The surface this binder covers is a patch of strands and loops, with a single helix residue at its edge. Its middle is largely nonpolar and aromatic, and positively charged arginines and lysines stand around it. The target is the YdhG-like domain-containing protein from Asanoa, and the sequence shown may be one domain of it. The binder is a 63-residue minibinder that lays two helices across the patch. Both the structures and the effects described here were predicted by computation, judged at the binding interface, and never measured.

Target sequence: MRPVDTAVEPFLAAVADERRRADARALSALMAEVSGEPPALWAAGIVGFGTYHYRYESGREGDAPLVGFAPRKTQLVVYLVGGYEERYPQTLARLGPHKTGKGCLYLKRLADVDEGALRELIDRTVRVHRG

Starting binder, the first baseline: SPKRAKIIDASWPFLLGLLIYLPEKFEKAYKKTKSKKIKKRMLKAMDRLEKNIIAAMDYLAAQ

Modelled complex:
């Protein structure tokens, strides 16, 4: 995927549900802090932080954010590509309510999760892509 | 409707997971393929598939 020229702030402001909008803003601030990167809007409504380039043996290549998220209507989808779902079972056990998926973590409310555990998952994912 | 909202809510992250997962599977199949002609078609098909998945995700994000 690639970043788009659309500004992030109007996208976040347009999140209709007040609680999800507040959580999206808080998650954006957390990811910016942990990654050291500003938010940017990517395709498909993903708010991404930083960029890494990937090249496959086939010659296919592209860019992806180090970490990111998407505020969906009923949940926050946290973009954590790099194997978090298999690598950090102890961190996930501390996190609180969530669902796992391939490269995605699903949260209902930030207030319901352990911020330290979430911060660890974000930090670990950034480090996977930076080397 | 609540049912439609649940399907949309599940479909977007499923498609994201597919975008994350498919490149690994594609690379494995590509490496095993001997025919240059088939390899070229595989690259075009994968490019089209990824573009279609992203377009579907953009549509779902607007719902």
């Amino acid at each position: 995927m690639r970043p788009v020229d659309t500004a992030v702030e109007p996208f976040l402001a347009a999140v209709a549900d007040e609680r999800r909008r507040a959580d999206a803003r808080a998650l954006s601030a957390l990811m910016a802090e942990v990654s050291g990167e500003p938010p940017a809007l990517w395709a498909a409504g993903i708010v991404g932080f930083g960029t890494y380039h990937y090249r496959y043996e086939s010659g296919r290549e592209g860019d992806a954010p180090l970490v990111g998220f998407a505020p969906r209507k009923t949940q926050l989808v946290v973009y954590l590509v790099g194997g978090y779902e298999e690598r950090y079972p102890q961190t996930l056990a501390r996190l609180g309510p969530h669902k796992t998926g391939k490269g995605c973590l699903y949260l209902k409310r930030l207030a319901d999760v352990d911020e330290g555990a979430l911060r660890e998952l974000i930090d670990r994912t950034v480090r996977v892509h930076r080397g | 409707s609540p049912k439609r909202a649940k399907i949309i809510d599940a479909s977007w992250p499923f498609l994201l997971g597919l975008l994350i997962y498919l490149p690994e599977k594609f690379e494995k199949a590509y490496k095993k393929t001997k025919s240059k002609k088939i390899k070229k078609r595989m690259l075009k098909a994968m490019d089209r598939l990824e573009k279609n998945i992203i377009a579907a995700m953009d549509y779902l994000a607007a719902q």

In the starting model, the binder's W12, on helix 1, lay over the target's I46, A70, R72 and V77, with L16 and I20 further along the same helix. Acidic residues of the binder worked around this core: D9 met T74, E27 met S58, and E50 on helix 2 formed a salt bridge with R60. Each design below changed three residues of the current baseline, and a design replaced the baseline only if it was superior by the score.

The first design carried P to R at position 23, E to P at position 27 and E to G at position 50. It was predicted to bind far more weakly, and the baseline stayed. P23 had packed on the target's Y56, E27 had packed there too and hydrogen-bonded to S58, and E50 had held R60. The model gave no trustworthy placement for the new binder, so its contacts cannot be read. Proline tends to disrupt a helix, and two acids near R60 were gone, which may have contributed.

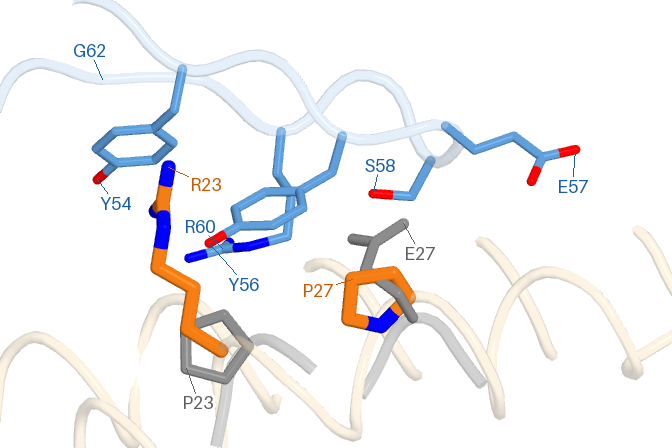
Close-up of P to R at position 23 and E to P at position 27, the variant laid onto the earlier design's pose, with old side chains gray, new ones orange and target residues, including Y56, S58 and R60, blue. Only one of the repeated predictions is pictured each time, with dashes for its possible hydrogen bonds; the text counts only contacts that most of the models share.

Next came G to Y at position 17, I to V at position 38 and A to N at position 61. Affinity was expected to be about the same, so the baseline was kept. Y17, on helix 1, packed on the target's K102, where glycine had made no steady contact. Position 38 faced no target residue before or after. N61, near the end of helix 2, gained hydrogen bonds to R72 and the backbone of A44, but the backbone hydrogen bond from Q63 to K73 was lost. Those changes may have offset one another.

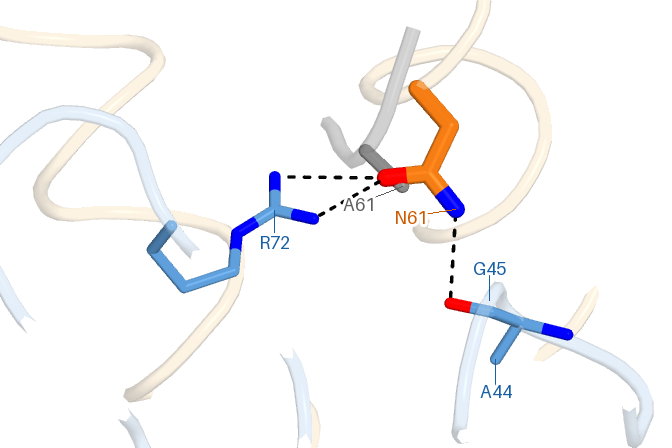
Close-up of A to N at position 61, with the target's A44, G45 and R72.

Another design combined L to V at position 16, L to S at position 43 and A to Y at position 61. It was expected to be a much weaker binder and was not carried forward. V16 kept its packing on the target's Y79 but lost C104, and S43 hardly reached R60, which L43 had covered. Y61 packed on F11, A44 and G45, and D9 gained a salt bridge with R72. Meanwhile W12 lost its hydrogen bond to the backbone of A44. Smaller side chains at 16 and 43 probably gave up nonpolar cover that the tyrosine did not repay.

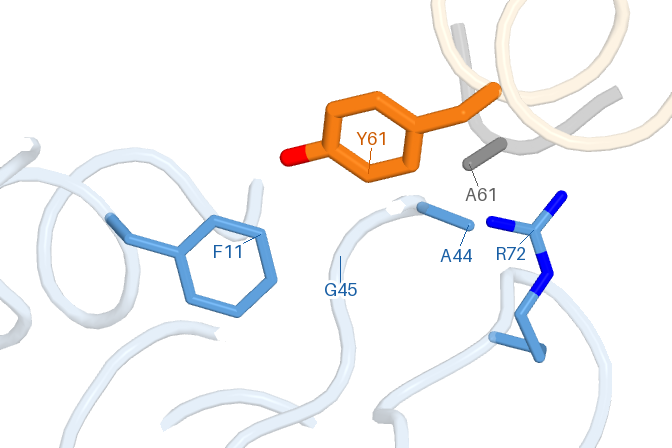
Close-up of A to Y at position 61, with the target's F11, A44, G45 and R72.

The mutations W to E at position 12, Y to H at position 30 and L to W at position 60 followed. Together they were expected to reduce affinity, and the baseline held. W12 had spread over the target's I46, A70, R72 and V77; E12 kept only R72, through a salt bridge. H30 still packed on S58. W60 made no steady contact, and the backbone hydrogen bond from position 60 to R72 disappeared. One charged pair was probably a poor exchange for a large aromatic surface over nonpolar residues.

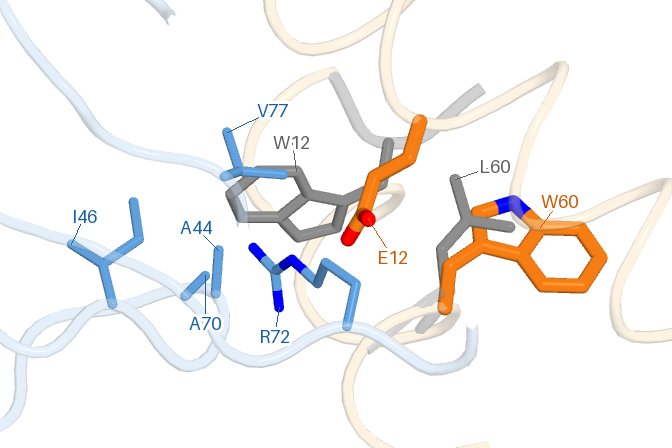
Close-up of W to E at position 12 and L to W at position 60, with the target's A44, I46, A70, R72 and V77.

Then Y to L at position 30, D to I at position 58 and A to P at position 61 were made together. The design was inferior by a wide margin in the score, leaving the baseline in place. Previously Y30 had packed on the target's S58, while D58, on helix 2, had hydrogen-bonded to the backbone of A44. The new pose was too uncertain to show what replaced them. Isoleucine cannot make a side-chain hydrogen bond, and proline fits poorly within a helix; either could have hurt.

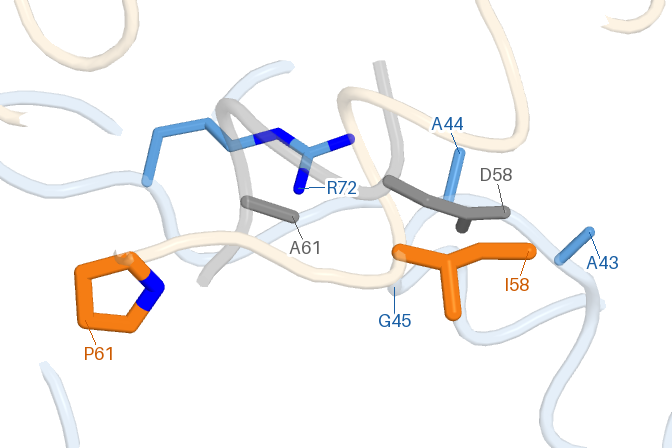
Close-up of D to I at position 58 and A to P at position 61, with the target's A43, A44, G45 and R72.

Three mutations at contact positions came next: Y to F at position 30, L to I at position 43 and D to N at position 58. Predicted binding was essentially unchanged, and the baseline was retained. F30 packed on the target's S58 as tyrosine had, I43 still covered R60, and N58 kept the hydrogen bond to the backbone of A44. The replacements resembled the originals in size or polarity, which probably explains why so little moved.

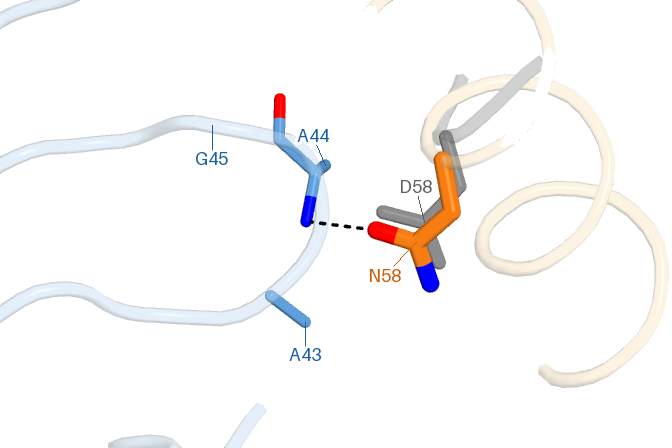
Close-up of D to N at position 58, with the target's A43, A44 and G45.

The following design paired G to E at position 17 with Y to F at position 30 and R to E at position 41. It was predicted to bind more tightly and became the new baseline. E17 packed on the target's G101, K102 and C104 and hydrogen-bonded to Y106 and the backbone of K102, where glycine had offered nothing steady. F30 kept its place on S58, and position 41 had no steady contact either way. The new contacts at 17 are the likeliest reason, since an acid suits the neighborhood of a lysine, but the mutations were not tested apart.

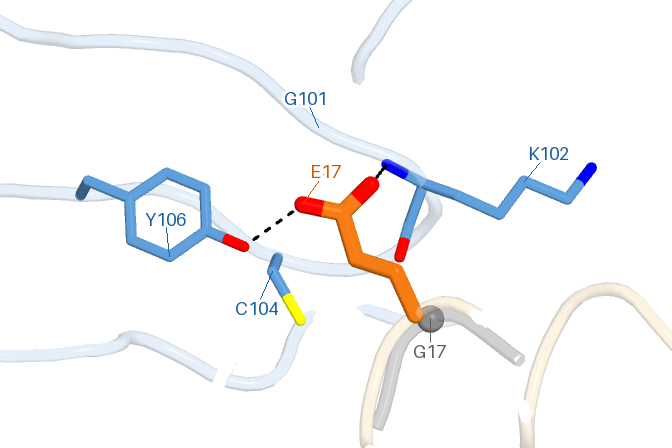
Close-up of G to E at position 17, with the target's G101, K102, C104 and Y106.

From this baseline, L to F at position 16, F to N at position 30 and M to E at position 46 were introduced. The result was expected to be a far weaker binder, so the baseline remained. F16 reached the target's I46, V77, Y79 and C104, more than leucine had, and E46 formed a salt bridge with R60. Yet E27 lost its own salt bridge with R60 and sat close to E57, another acid, while F26 no longer packed on R60. The added acid seems to have displaced existing contacts rather than simply adding one.

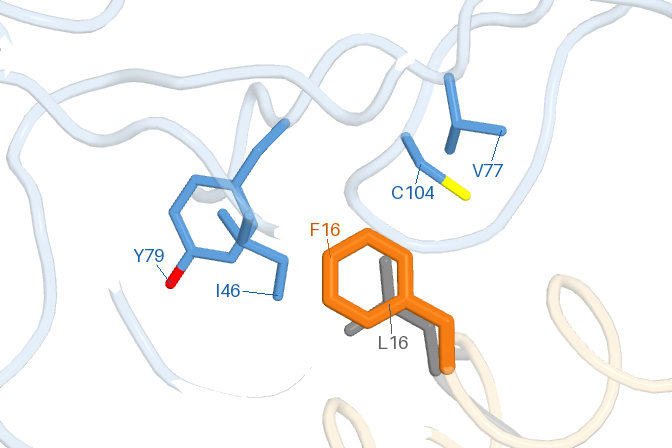
Close-up of L to F at position 16, with the target's I46, V77, Y79 and C104.

A further design held I to F at position 20, F to H at position 26 and F to N at position 30. By the score it was inferior, and it was set aside. F20 packed on the same target residues as isoleucine: Y79, V81, K102 and G103. H26 moved from R60 to S58, and N30 stayed on S58. Around them, E27 lost its salt bridge with R60 and M46 its packing there. Weaker cover of R60 may account for the drop, though no single mutation can be blamed.

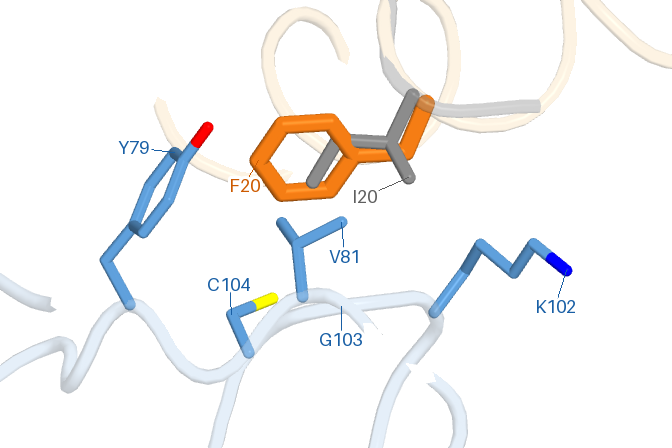
Close-up of I to F at position 20, with the target's Y79, V81, K102, G103 and C104.

D to N at position 9, E to M at position 24 and Q to N at position 63 were tried together. This design was predicted to bind more weakly than the baseline, which stayed. D9 had packed on and hydrogen-bonded to the target's T74; N9 made no steady contact. E24's salt bridge with K102 was lost to a methionine that only grazed the lysine. N63 kept the backbone hydrogen bond to K73. Losing two negative charges near a basic surface is a plausible cause.

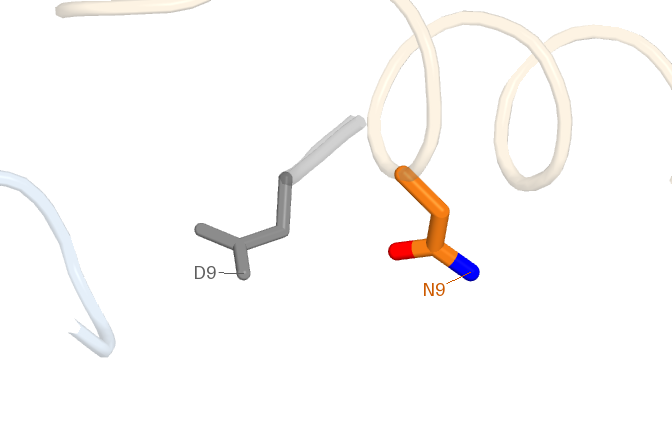
Close-up of D to N at position 9, the old binder laid onto the new pose, with no target residue near enough to be drawn.

Position 9 also changed from D to N in the next design, alongside E to S at position 24 and E to K at position 50. Affinity was expected to be greatly reduced, and the baseline did not move. In the baseline, D9 met the target's T74, E24 paired with K102 and E50 with R60. No reliable pose emerged for the new version. K50 would bring a positive charge toward the positive R60, and all three mutations removed an acid, so lost charge pairing is a reasonable suspicion.

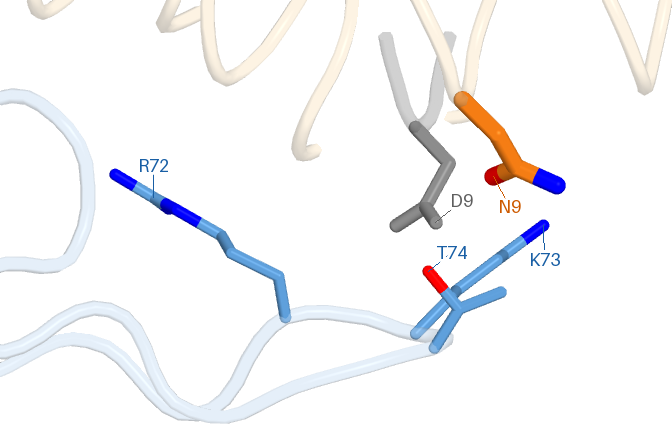
Close-up of D to N at position 9, with the target's R72, K73 and T74.

The next set was E to D at position 17, E to L at position 27 and L to M at position 43. The design was predicted to bind far more weakly, and the baseline was left as it was. E27 had packed on the target's Y56, hydrogen-bonded to S58 and paired with R60. Leucine can do neither of the last two with its side chain. The pose was not dependable enough to show how D17 or M43 behaved, so the blame cannot be divided.

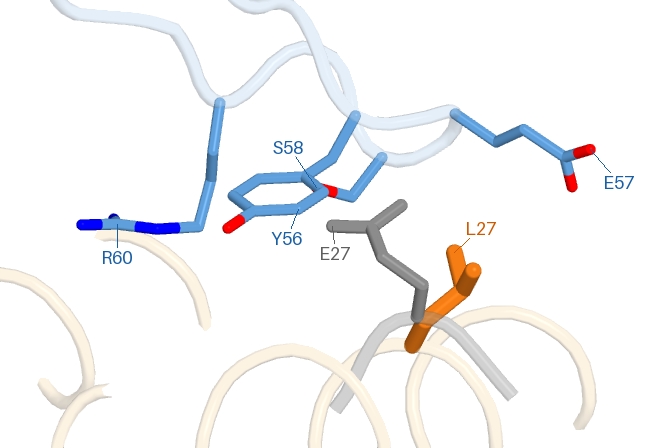
Close-up of E to L at position 27, with the target's Y56, E57, S58 and R60.

E to D at position 17 was also combined with K to Q at position 31 and A to Y at position 61. A much weaker binder was expected, and the baseline stood. D17 kept the hydrogen bond to the target's Y106 but lost the one to the backbone of K102 and its packing on G101, K102 and C104. Q31, like K31, only brushed E57. Y61 packed on F11, A44, G45 and R72 and hydrogen-bonded to the backbone of P71. Aspartate's shorter side chain probably explains the lost reach at 17.

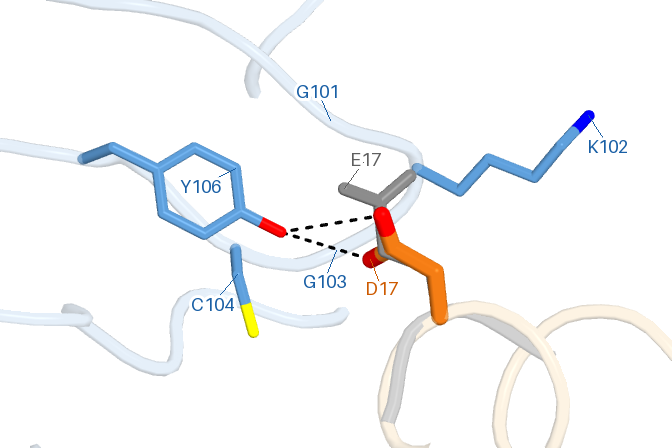
Close-up of E to D at position 17, with the target's G101, K102, G103, C104 and Y106.

Another design brought together L to V at position 16, E to D at position 17 and I to E at position 54. It was far inferior by the score and was not adopted. V16 still packed on the target's Y79 and C104, but D17 now merely skimmed K102. E54 had slight contact with M1, much as isoleucine had. W12 lost its packing on I46 and A70 and its hydrogen bond to the backbone of A44, while D9 gained a salt bridge with R72. Loss of nonpolar cover around the tryptophan probably mattered, whichever mutation set it off.

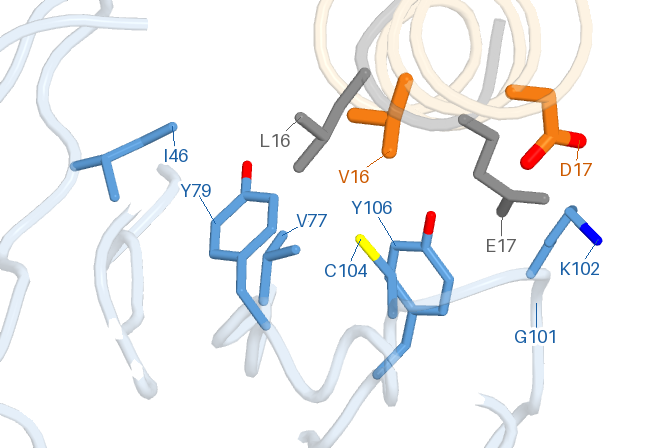
Close-up of E to D at position 17 and L to V at position 16, with the target's I46, V77, Y79, G101, K102, C104 and Y106.

E to S at position 27, M to Y at position 46 and D to F at position 58 made up the next design. It was expected to be a much weaker binder, so the baseline persisted. S27 only just met the target's Y56, giving up the hydrogen bonds to S58 and the salt bridge with R60. Y46 packed on R60 as methionine had. F58 packed on A43 and A44 but lost the hydrogen bond to the backbone of A44. Serine is short and uncharged, which fits the losses at 27.

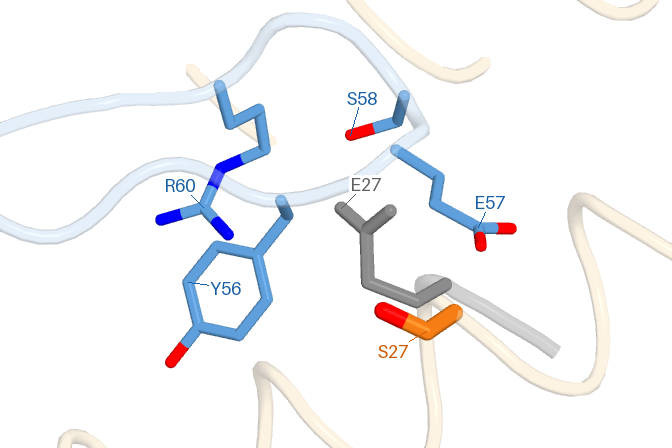
Close-up of E to S at position 27, with the target's Y56, E57, S58 and R60.

Then came P to S at position 13, L to Y at position 19 and A to Q at position 61. This design was expected to enhance affinity and became the baseline. S13 packed on the target's Y106 as proline had, and Y19 lightly touched M1 and Y54. Q61 packed on A44 and G45 and hydrogen-bonded to R72, where alanine had reached only A44. D9 also gained a salt bridge with R72. Glutamine's longer, polar side chain may have helped, but the three mutations arrived together.

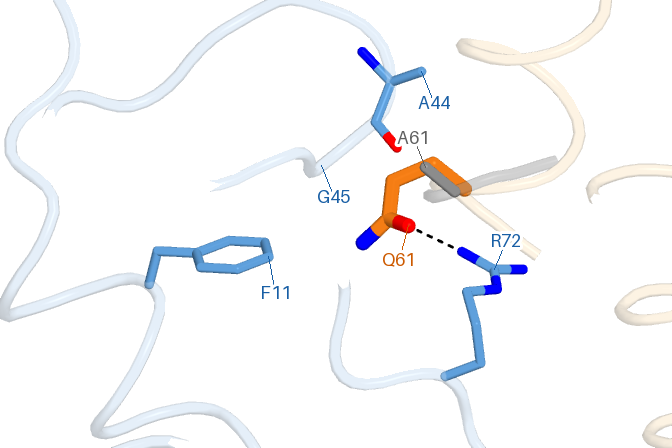
Close-up of A to Q at position 61, with the target's F11, A44, G45 and R72.

On the updated baseline, I to H at position 20, E to K at position 27 and Q to R at position 63 were made. The design was predicted to bind more weakly, and the baseline was kept. H20 held isoleucine's packing and added a hydrogen bond to the backbone of the target's K102. R63 kept the backbone hydrogen bond to K73. K27, however, lost Y56, S58 and R60 and only grazed E57. Replacing an acid with a base beside R60 is the likeliest problem.

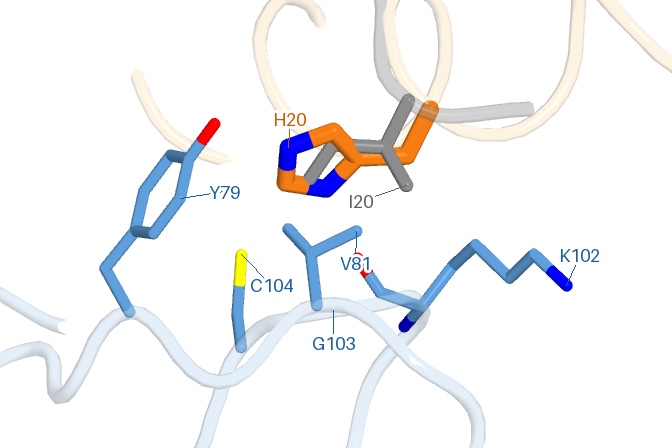
Close-up of I to H at position 20, with the target's Y79, V81, K102, G103 and C104.

A design with D to L at position 9, F to N at position 26 and Q to D at position 63 was also modelled. Its affinity was expected to be greatly reduced, and the baseline stayed. D9 had by then held a salt bridge with the target's R72 and hydrogen bonds to T74 and the backbone of K73, while F26 had packed on R60. No settled pose replaced these. Leucine cannot supply the charge that D9 gave, a probable though unisolated part of the loss.

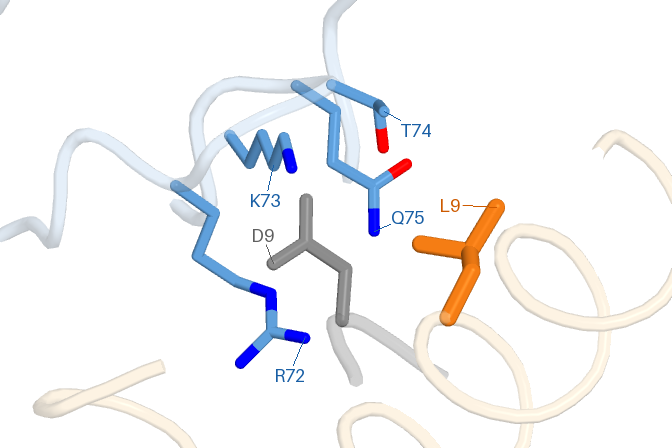
Close-up of D to L at position 9, with the target's R72, K73, T74 and Q75.

The best design overall was therefore the one that brought in S13, Y19 and Q61 on top of E17, F30 and E41. It was predicted to bind far more tightly than the starting binder.

Final binder: SPKRAKIIDASWSFLLELYIYLPEKFEKAFKKTKSKKIKKEMLKAMDRLEKNIIAAMDYLQAQ

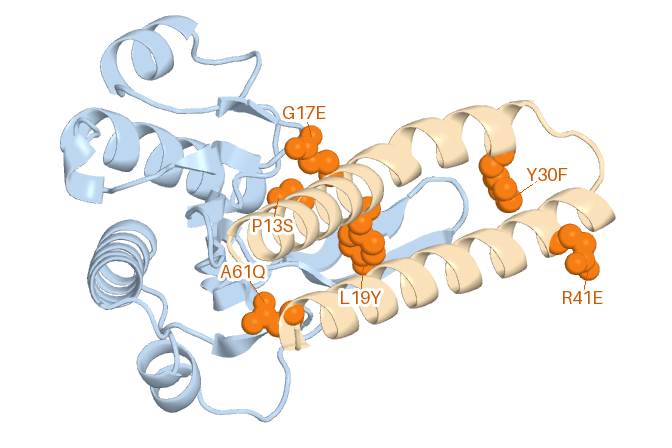
The whole final complex, with the target pale blue, the binder pale orange and the side chains that differ from the start shown as orange spheres.

Taken together, the predictions favor a binder with a nonpolar center and acids placed to meet the target's basic residues. At the center, W12 suits the surface formed by I46, A70, R72 and V77, and L16 suits I46, Y79 and C104. Valine and phenylalanine at 16 appeared only in much weaker designs, always with other mutations. I20 covers Y79 and V81; phenylalanine and histidine kept that packing, so the contacts alone do not show that they were at fault.

Around the center, the predictions favor D9 near R72 and T74, E17 and E24 near K102, and E27 and E50 near R60. Every replacement tried at 9, 24, 27 and 50 came in a weaker design. At 17, length seems to count as well as charge, since aspartate made fewer contacts wherever its pose could be read. Nonpolar F26 and L43 help cover R60, and isoleucine was tolerated at 43.

On helix 2, position 58 favors a side chain able to hydrogen-bond to the backbone of A44: asparagine was tolerated, while isoleucine and phenylalanine came with large losses. Position 61 favors a medium-sized polar side chain, glutamine above all, over tyrosine or proline. The contact from 63 to K73 is made by the binder's backbone and survived changes to asparagine and arginine.

What to avoid, then, is a base facing R60, proline within the helices, and the loss of the acids or of the tryptophan. More contact is no guarantee either, as Y61 and F16 both showed. Because mutations were always made in threes, these remain leanings about single positions, not proof.